The target is a DUF3572 domain-containing protein from Rhodospirillales.

Target sequence: MKAEQAETIGLMALAYLAGREDLLQRFLGETGMSAGDLRAAAGDPAALGGILDFLLGDDSRVLDFAAGAGLRPEDPLRARHSLPGHHPGDRGAL

Starting nanobody, numbered sequentially along the chain: QVKLEESGGGLVQAGRSLRLSCAASEHLSPYDLTGWFRQAPGKERESVAVIVEGFGLNSYADSVKGRFTISRDNAKKTLYLQMNSLKPEDTAVYYCAAIGFGGDTEGSWGQGTQVTVSS

Folding the sequences together gives this model.
Amino acid sequence: MKAEQAETIGLMALAYLAGREDLLQRFLGETGMSAGDLRAAAGDPAALGGILDFLLGDDSRVLDFAAGAGLRPEDPLRARHSLPGHHPGDRGAL
Amino acid sequence: QVKLEESGGGLVQAGRSLRLSCAASEHLSPYDLTGWFRQAPGKERESVAVIVEGFGLNSYADSVKGRFTISRDNAKKTLYLQMNSLKPEDTAVYYCAAIGFGGDTEGSWGQGTQVTVSS
Repeated sequence: MKAEQAETIGLMALAYLAGREDLLQRFLGETGMSAGDLRAAAGDPAALGGILDFLLGDDSRVLDFAAGAGLRPEDPLRARHSLPGHHPGDRGAL
Repeated sequence: QVKLEESGGGLVQAGRSLRLSCAASEHLSPYDLTGWFRQAPGKERESVAVIVEGFGLNSYADSVKGRFTISRDNAKKTLYLQMNSLKPEDTAVYYCAAIGFGGDTEGSWGQGTQVTVSS
């Protein structure tokens, strides 16, 4: 997947999260981000990757996102792999 | 359910300009992702230009940066794509979309408008 297409999918995930206040508050709580940090995240491909990681952590949530964005079920994961900050095989490091 | 209606597509020579319009049936949230996507024959649909007005963000595909400009007129509930310096590789069906916050349906997409750029 091209990096710019993955960034667009990340922005879709941000819009999805912004439309789900319970999920938004959970994401902000889990990451320690403020609402102001969310605007910076929209301009940062690594932060967009983090938003996708949050959605990918729940199969029903990521599938609901994909359907709502007009994406294929595999597209959120493909986009995550094309964005920076992903460390395959290094889940236990932090 | 938001309805989106595109207009402005057509056949043009390379180097010329087109302006696409997308009229929405309802007010769009400033936190929706709104924008233009395109699909050429045999290719996946790709983003061209998107805007999230509430975050003050516009994002463009690298292939269109400097040539295309997305804009939004909230009073008219209309999204625009100004396409300058068109190239044959810009030939595609162009779709308007509104995705995200507050929408009951998952994405609202237009039916598409054909843009054909002859060399």

All structures and binding effects described here are predicted by computation, not measured at the bench.

## Mutant 1: V52→I

Is the V52→I mutant predicted to be the better binder? Yes, it is predicted to beat the starting design. In the binder's CDR2 loop, V52 makes no steady contact with the target, whereas isoleucine, one carbon larger, reaches the target's L11. That added hydrophobic contact probably helps, and the binder's G54 also gains a backbone hydrogen bond to target R39. This mutant becomes the reference, the best design so far and the base for further changes.

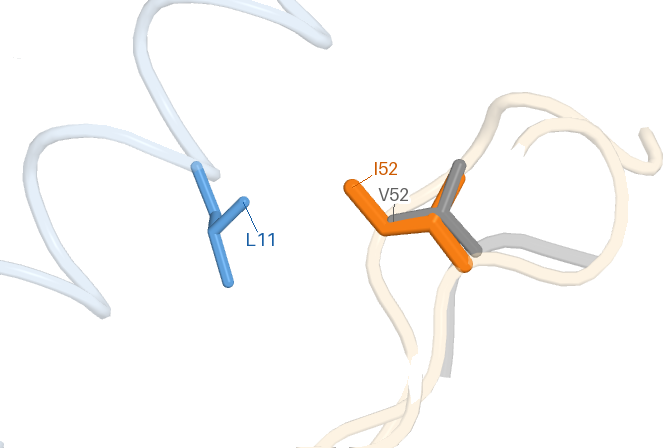
V52→I beside target L11, with the old side chain in gray, the new one in orange and the target in blue. Here and below, any dashes link polar atoms that lie close in one sampled model; only those that persist from model to model count as bonds in the text.

## Mutant 2: L57→V and G107→P

Is the binder improved by L57→V with G107→P? It appears so in the prediction. In CDR2, valine keeps leucine's contacts with target L11 and A42. In CDR3, glycine's backbone hydrogen bond to target G68 gives way to a proline ring resting against G68 and A69. Elsewhere, binder V50 meets target T8, and binder S59 hydrogen-bonds to target E7. Proline may also stiffen the loop, but neither change can take sole credit. Both enter the reference.

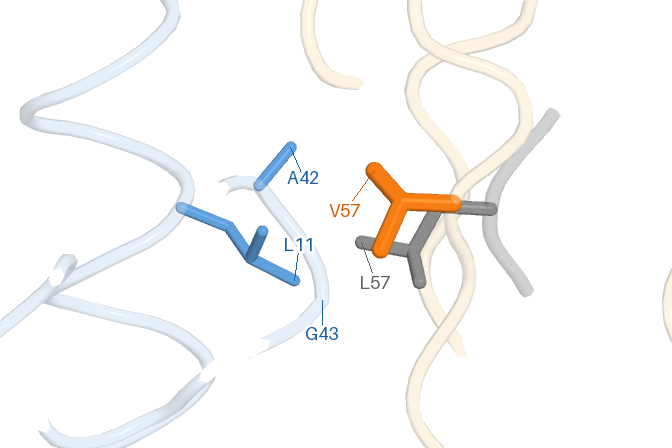
L57→V with target L11, A42 and G43.

## Mutant 3: F101→V

What does F101→V do to the strength of the complex? It is predicted to weaken it. The CDR3 phenylalanine lies against target A15, Y16, F65, G68 and A69, with a backbone hydrogen bond to R20. Valine trades all of this for a contact with target G19, apparently unable to span the same surface. The reference keeps F101.

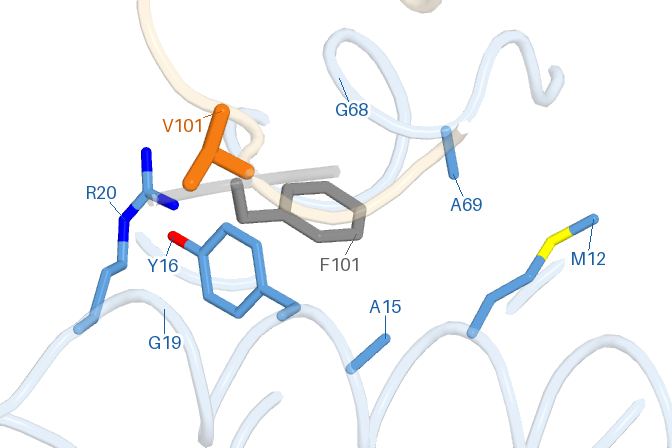
F101→V among target residues including A15, Y16, G19 and G68.

## Mutant 4: G54→A

How does G54→A affect binding? It impairs predicted binding, so the reference stands. Both residues at this CDR2 position make a backbone hydrogen bond to target R39, so the local contacts do not explain the decline. Further away, binder F55 gains target L38 while binder S59 loses its bond to target E7, hinting that the added methyl group shifts the loop.

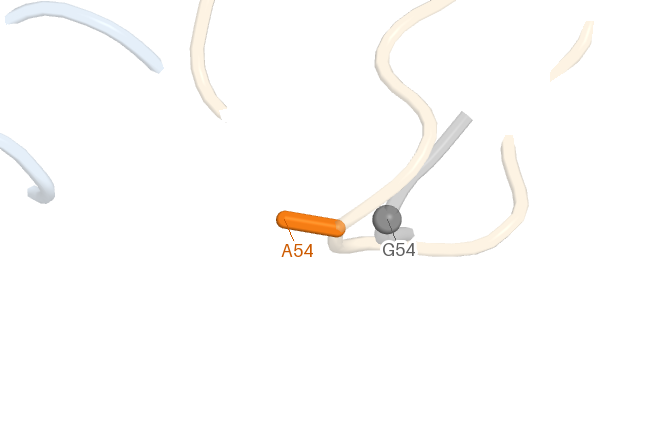
G54→A, with no target residue near enough to draw.

## Mutant 5: Y31→W, V57→Y and S59→N

Are Y31→W, V57→Y and S59→N likely to reinforce the interaction? No, they are predicted to undermine it severely. In CDR1, Y31 hydrogen-bonds to target R39, while tryptophan only grazes A15 and A18. Tyrosine at 57 keeps target L11 and A42 and adds G43. Asparagine at 59 swaps the bond to target E7 for bonds to T8 and the E4 backbone. Losing Y31's bond is a plausible cost, though the effects cannot be separated here. None of the changes is kept.

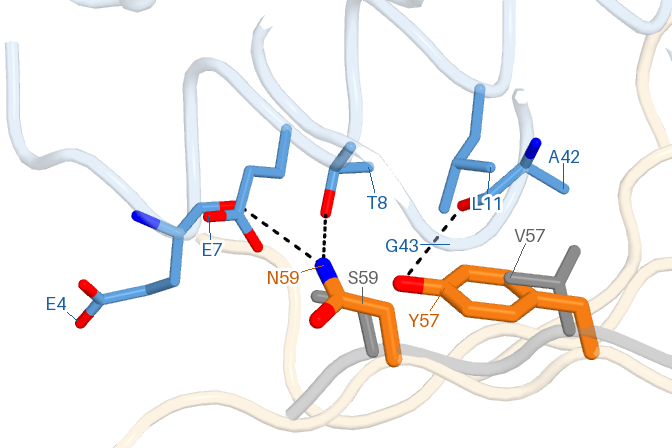
V57→Y and S59→N with target E4, E7, T8, L11, A42 and G43.

## Mutant 6: F55→L

Is the F55→L mutant predicted to bind better? No, it is predicted to be comparable. In CDR2, leucine holds on to target L14 and A18 but gives up the ring's contacts with R39 and A42. Binder Y31 and I52 pick up target G19 and A15 respectively, while binder S47 loses its bonds to target Q5 and binder V50 leaves target T8. Gains and losses seem to cancel, and the reference is unchanged.

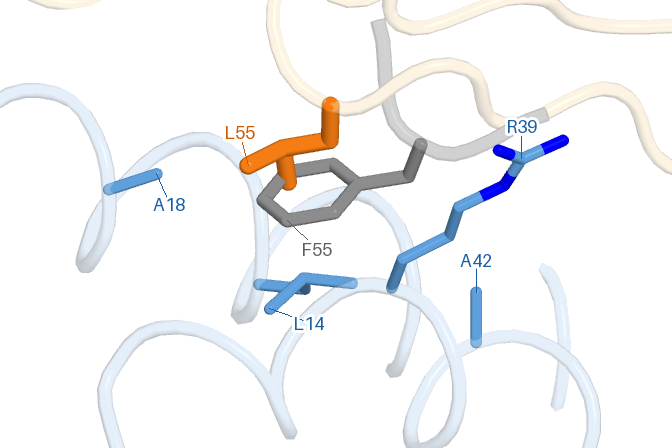
F55→L with target L14, A18, R39 and A42.

## Mutant 7: F101→I

Does F101→I improve the binder? It appears not; predicted binding worsens sharply. Isoleucine finds no lasting contact where phenylalanine bridges the target's A15 and Y16 to its F65, G68 and A69. Binder G103 gains a backbone bond to target R20, but binder S59 loses target E7. Hydrophobicity alone seems insufficient here, and the flat ring probably fits where a branched chain cannot. F101 stays.

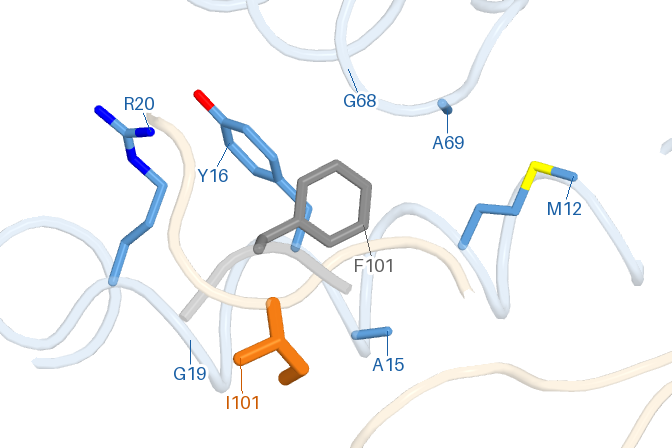
F101→I among target residues including M12, A15, Y16 and A69.

## Mutant 8: F55→L and G56→E

What do F55→L and G56→E do to the strength of the complex? They weaken it in the prediction. Leucine again keeps target L14 and A18 and loses A42, this time with a backbone bond to R39. Where G56 has no steady contact, glutamate lies against target R39 and forms a salt bridge.

Since F55→L alone is about neutral, the glutamate is the likely liability in this pair. Its salt bridge may not repay the cost of shedding water or of losing glycine's flexibility. The pair is set aside.

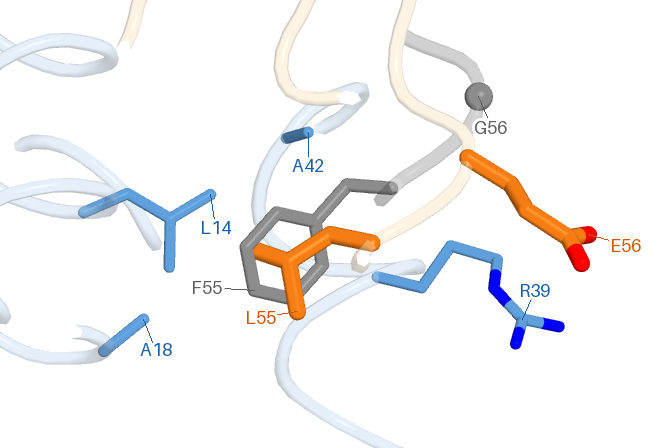
F55→L and G56→E with target L14, A18, R39 and A42.

## Mutant 9: L33→M, V57→L and S59→N

How do L33→M, V57→L and S59→N affect binding? They greatly impair it in the prediction. Methionine in CDR1 keeps target L11 and M12 and adds T8. Leucine at 57 retains target A42 but loses L11, which asparagine at 59 now touches in place of serine's bond to E7. Binder F55 also loses target A42, and binder F101 loses target F65. The combination may disturb neighboring packing, and it is not carried forward.

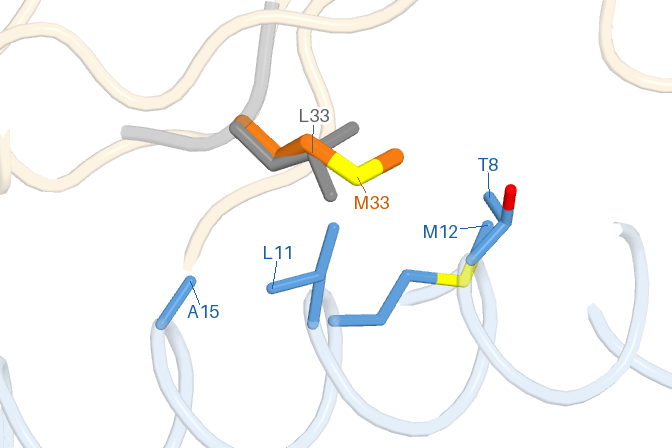
L33→M with target T8, L11, M12 and A15.

## Mutant 10: G54→A, F55→L and E106→G

Is the interaction likely to be reinforced by G54→A, F55→L and E106→G? Yes, the prediction says it is. Alanine at 54 drops the backbone bond to target R39. Leucine at 55 keeps target L14 and A18, exchanging R39 and A42 for L38. Position 106 in CDR3 only brushes target G68 before and after. Binder I52 gains target A15 and binder V57 gains target R39, while binder S47 and V50 lose their respective links to target Q5 and T8.

Alone, G54→A is unfavorable and F55→L neutral, so the gain may come from E106→G or from the changes acting together. The contacts do not settle which. All three join the reference.

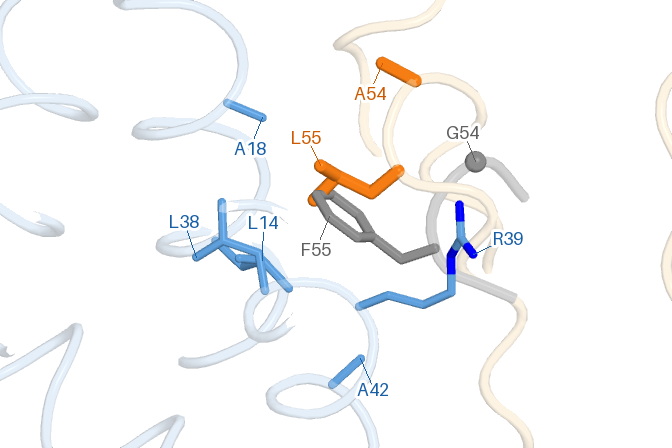
F55→L and G54→A with target L14, A18, L38, R39 and A42.

## Mutant 11: L55→R

Is the L55→R mutant predicted to be the better binder? No, it is predicted to be far worse. Leucine sits in a hydrophobic patch formed by target L14, A18 and L38. With arginine, the binder adopts a different pose, in which the new residue forms a salt bridge with target E7, touches L11, A42 and G43, and hydrogen-bonds to the A42 backbone. The original patch probably accommodates a charge poorly. L55 remains.

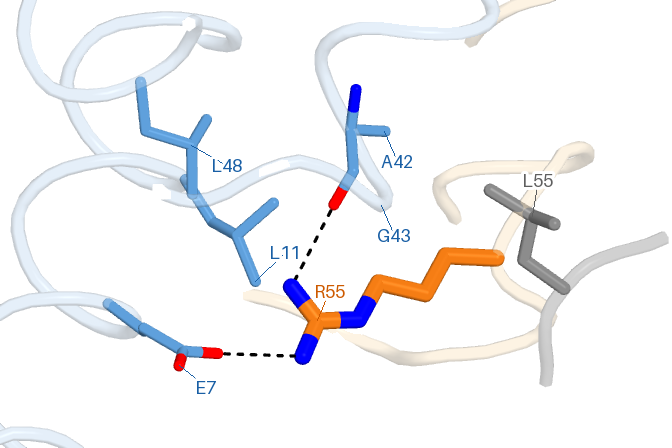
L55→R, with the old binder laid onto the new pose, near target E7, L11, A42, G43 and L48.

## Mutant 12: E53→N and N58→S

Is the binder improved by E53→N with N58→S? It appears not; predicted binding stays about the same. Neither CDR2 position engages the target steadily before or after, which may explain the tolerance. Binder S59 gains contacts with target L11 and A42 to no evident benefit, and the reference stands.

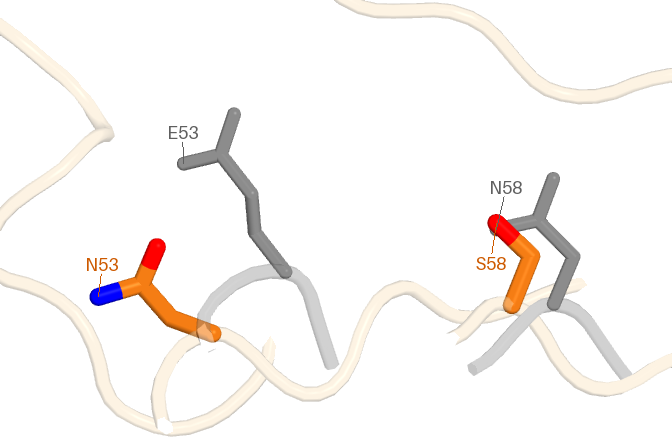
E53→N and N58→S, with no target residue close enough to show.

## Mutant 13: S59→F and F101→V

What do S59→F and F101→V do to the strength of the complex? They are expected to weaken it. Serine at 59 only skims target L11, whereas phenylalanine settles against L11 and A42. Valine at 101, however, loses the whole patch of target M12, A15, Y16, F65, G68 and A69. Binder D32 gains a contact with target A15 and a salt bridge to R20. Given the earlier result for F101→V, losing that ring probably outweighs these gains. Neither change is kept.

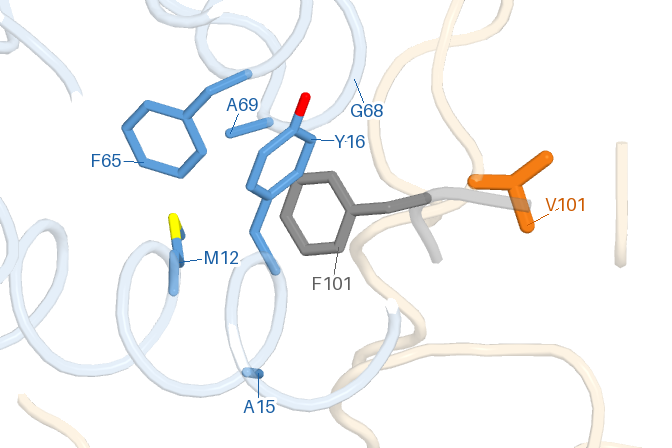
F101→V with target M12, A15, Y16, F65, G68 and A69.

## Mutant 14: E53→N

How does E53→N alone affect binding? It leaves predicted binding essentially unchanged. Neither glutamate nor asparagine has a steady partner on the target, so the charge here seems to matter little. Binder S59 again picks up target L11 and A42, and the reference keeps E53.

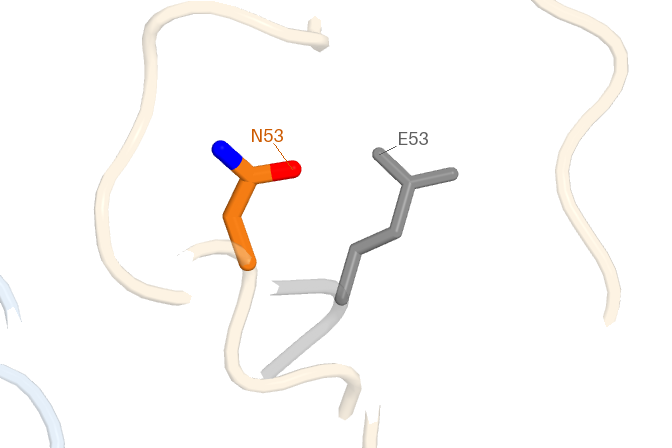
E53→N, with no target residue within drawing distance.

## Mutant 15: Y31→W

Is Y31→W likely to reinforce the interaction? No, it is predicted to undermine it badly. In the current reference, Y31 rests against target A18 and G19, and tryptophan keeps only A18. Binder I52 also loses target L14, and binder V57 loses target R39. The larger ring may fit poorly against these small helix residues and unsettle CDR2, which could also contribute to mutant 5's decline. Y31 stays.

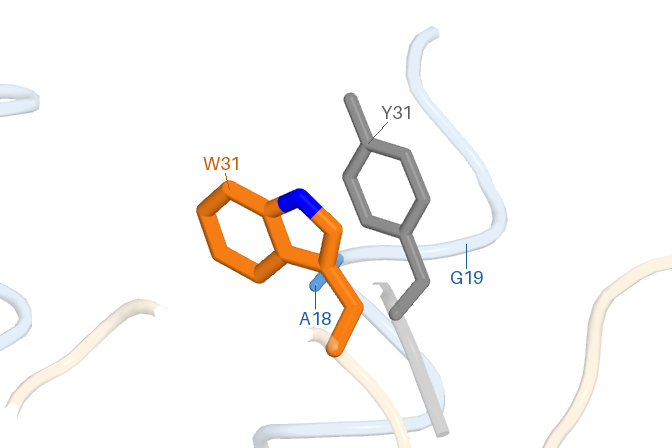
Y31→W beside target A18 and G19.

## Mutant 16: D32→N and T105→I

Is the mutant with D32→N and T105→I predicted to bind better? No, it is predicted to bind worse. In CDR1, D32 has no steady contact, while asparagine touches target A15 and hydrogen-bonds to its backbone. In CDR3, threonine and isoleucine alike only graze target G68. These contacts do not explain the loss, and both changes are dropped.

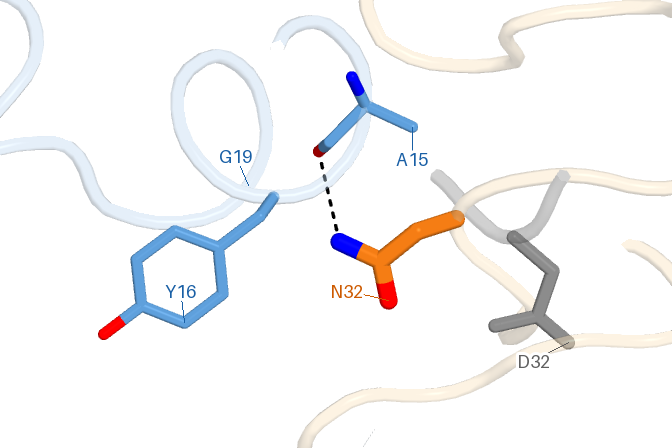
D32→N with target A15, Y16 and G19.

## What this target wants

The best design overall is mutant 10, which carries V52→I, G54→A, F55→L, L57→V, E106→G and G107→P. It is predicted to bind far better than the starting nanobody, and its interface is modelled with confidence.

Final sequence: QVKLEESGGGLVQAGRSLRLSCAASEHLSPYDLTGWFRQAPGKERESVAVIIEALGVNSYADSVKGRFTISRDNAKKTLYLQMNSLKPEDTAVYYCAAIGFGGDTGPSWGQGTQVTVSS

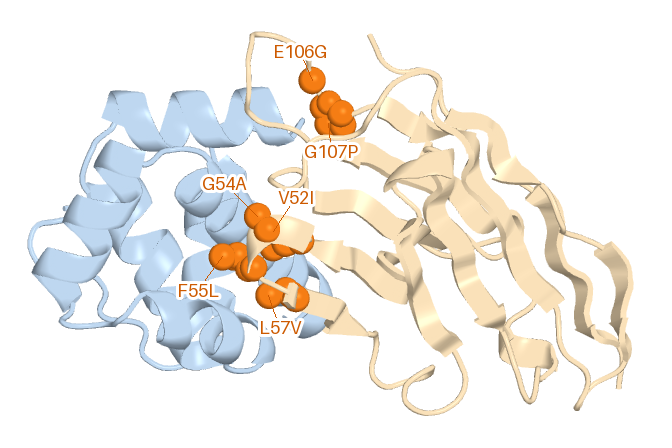
The final complex, with the target in pale blue, the binder in pale orange and side chains that differ from the start as orange spheres.

The predictions favor well-fitted hydrophobic side chains laid across the target's helices. In the binder's CDR3, that means phenylalanine at 101, spanning target M12, A15, Y16, F65, G68 and A69, with binder I99 and P107 also meeting target A69. In CDR1, tyrosine at 31 suits target A18 and G19, while binder L33 covers target L11 and M12. The binder's framework residues F37 and S47 rest on target T8, though no mutant tests them.

In CDR2, the favored design uses medium-sized aliphatic residues: isoleucine at 52 against target L14 and A15, leucine at 55 against L14, A18 and L38, and valine at 57 against R39 and A42. Phenylalanine at 55 does comparably in the one direct comparison, and position 53 tolerates losing its charge.

The predictions disfavor valine or isoleucine at binder position 101, tryptophan at 31, arginine at 55 and probably glutamate at 56. Several mutants gain a salt bridge or hydrogen bond yet lose predicted affinity, so preserving the hydrophobic fit looks more valuable here than adding a polar contact.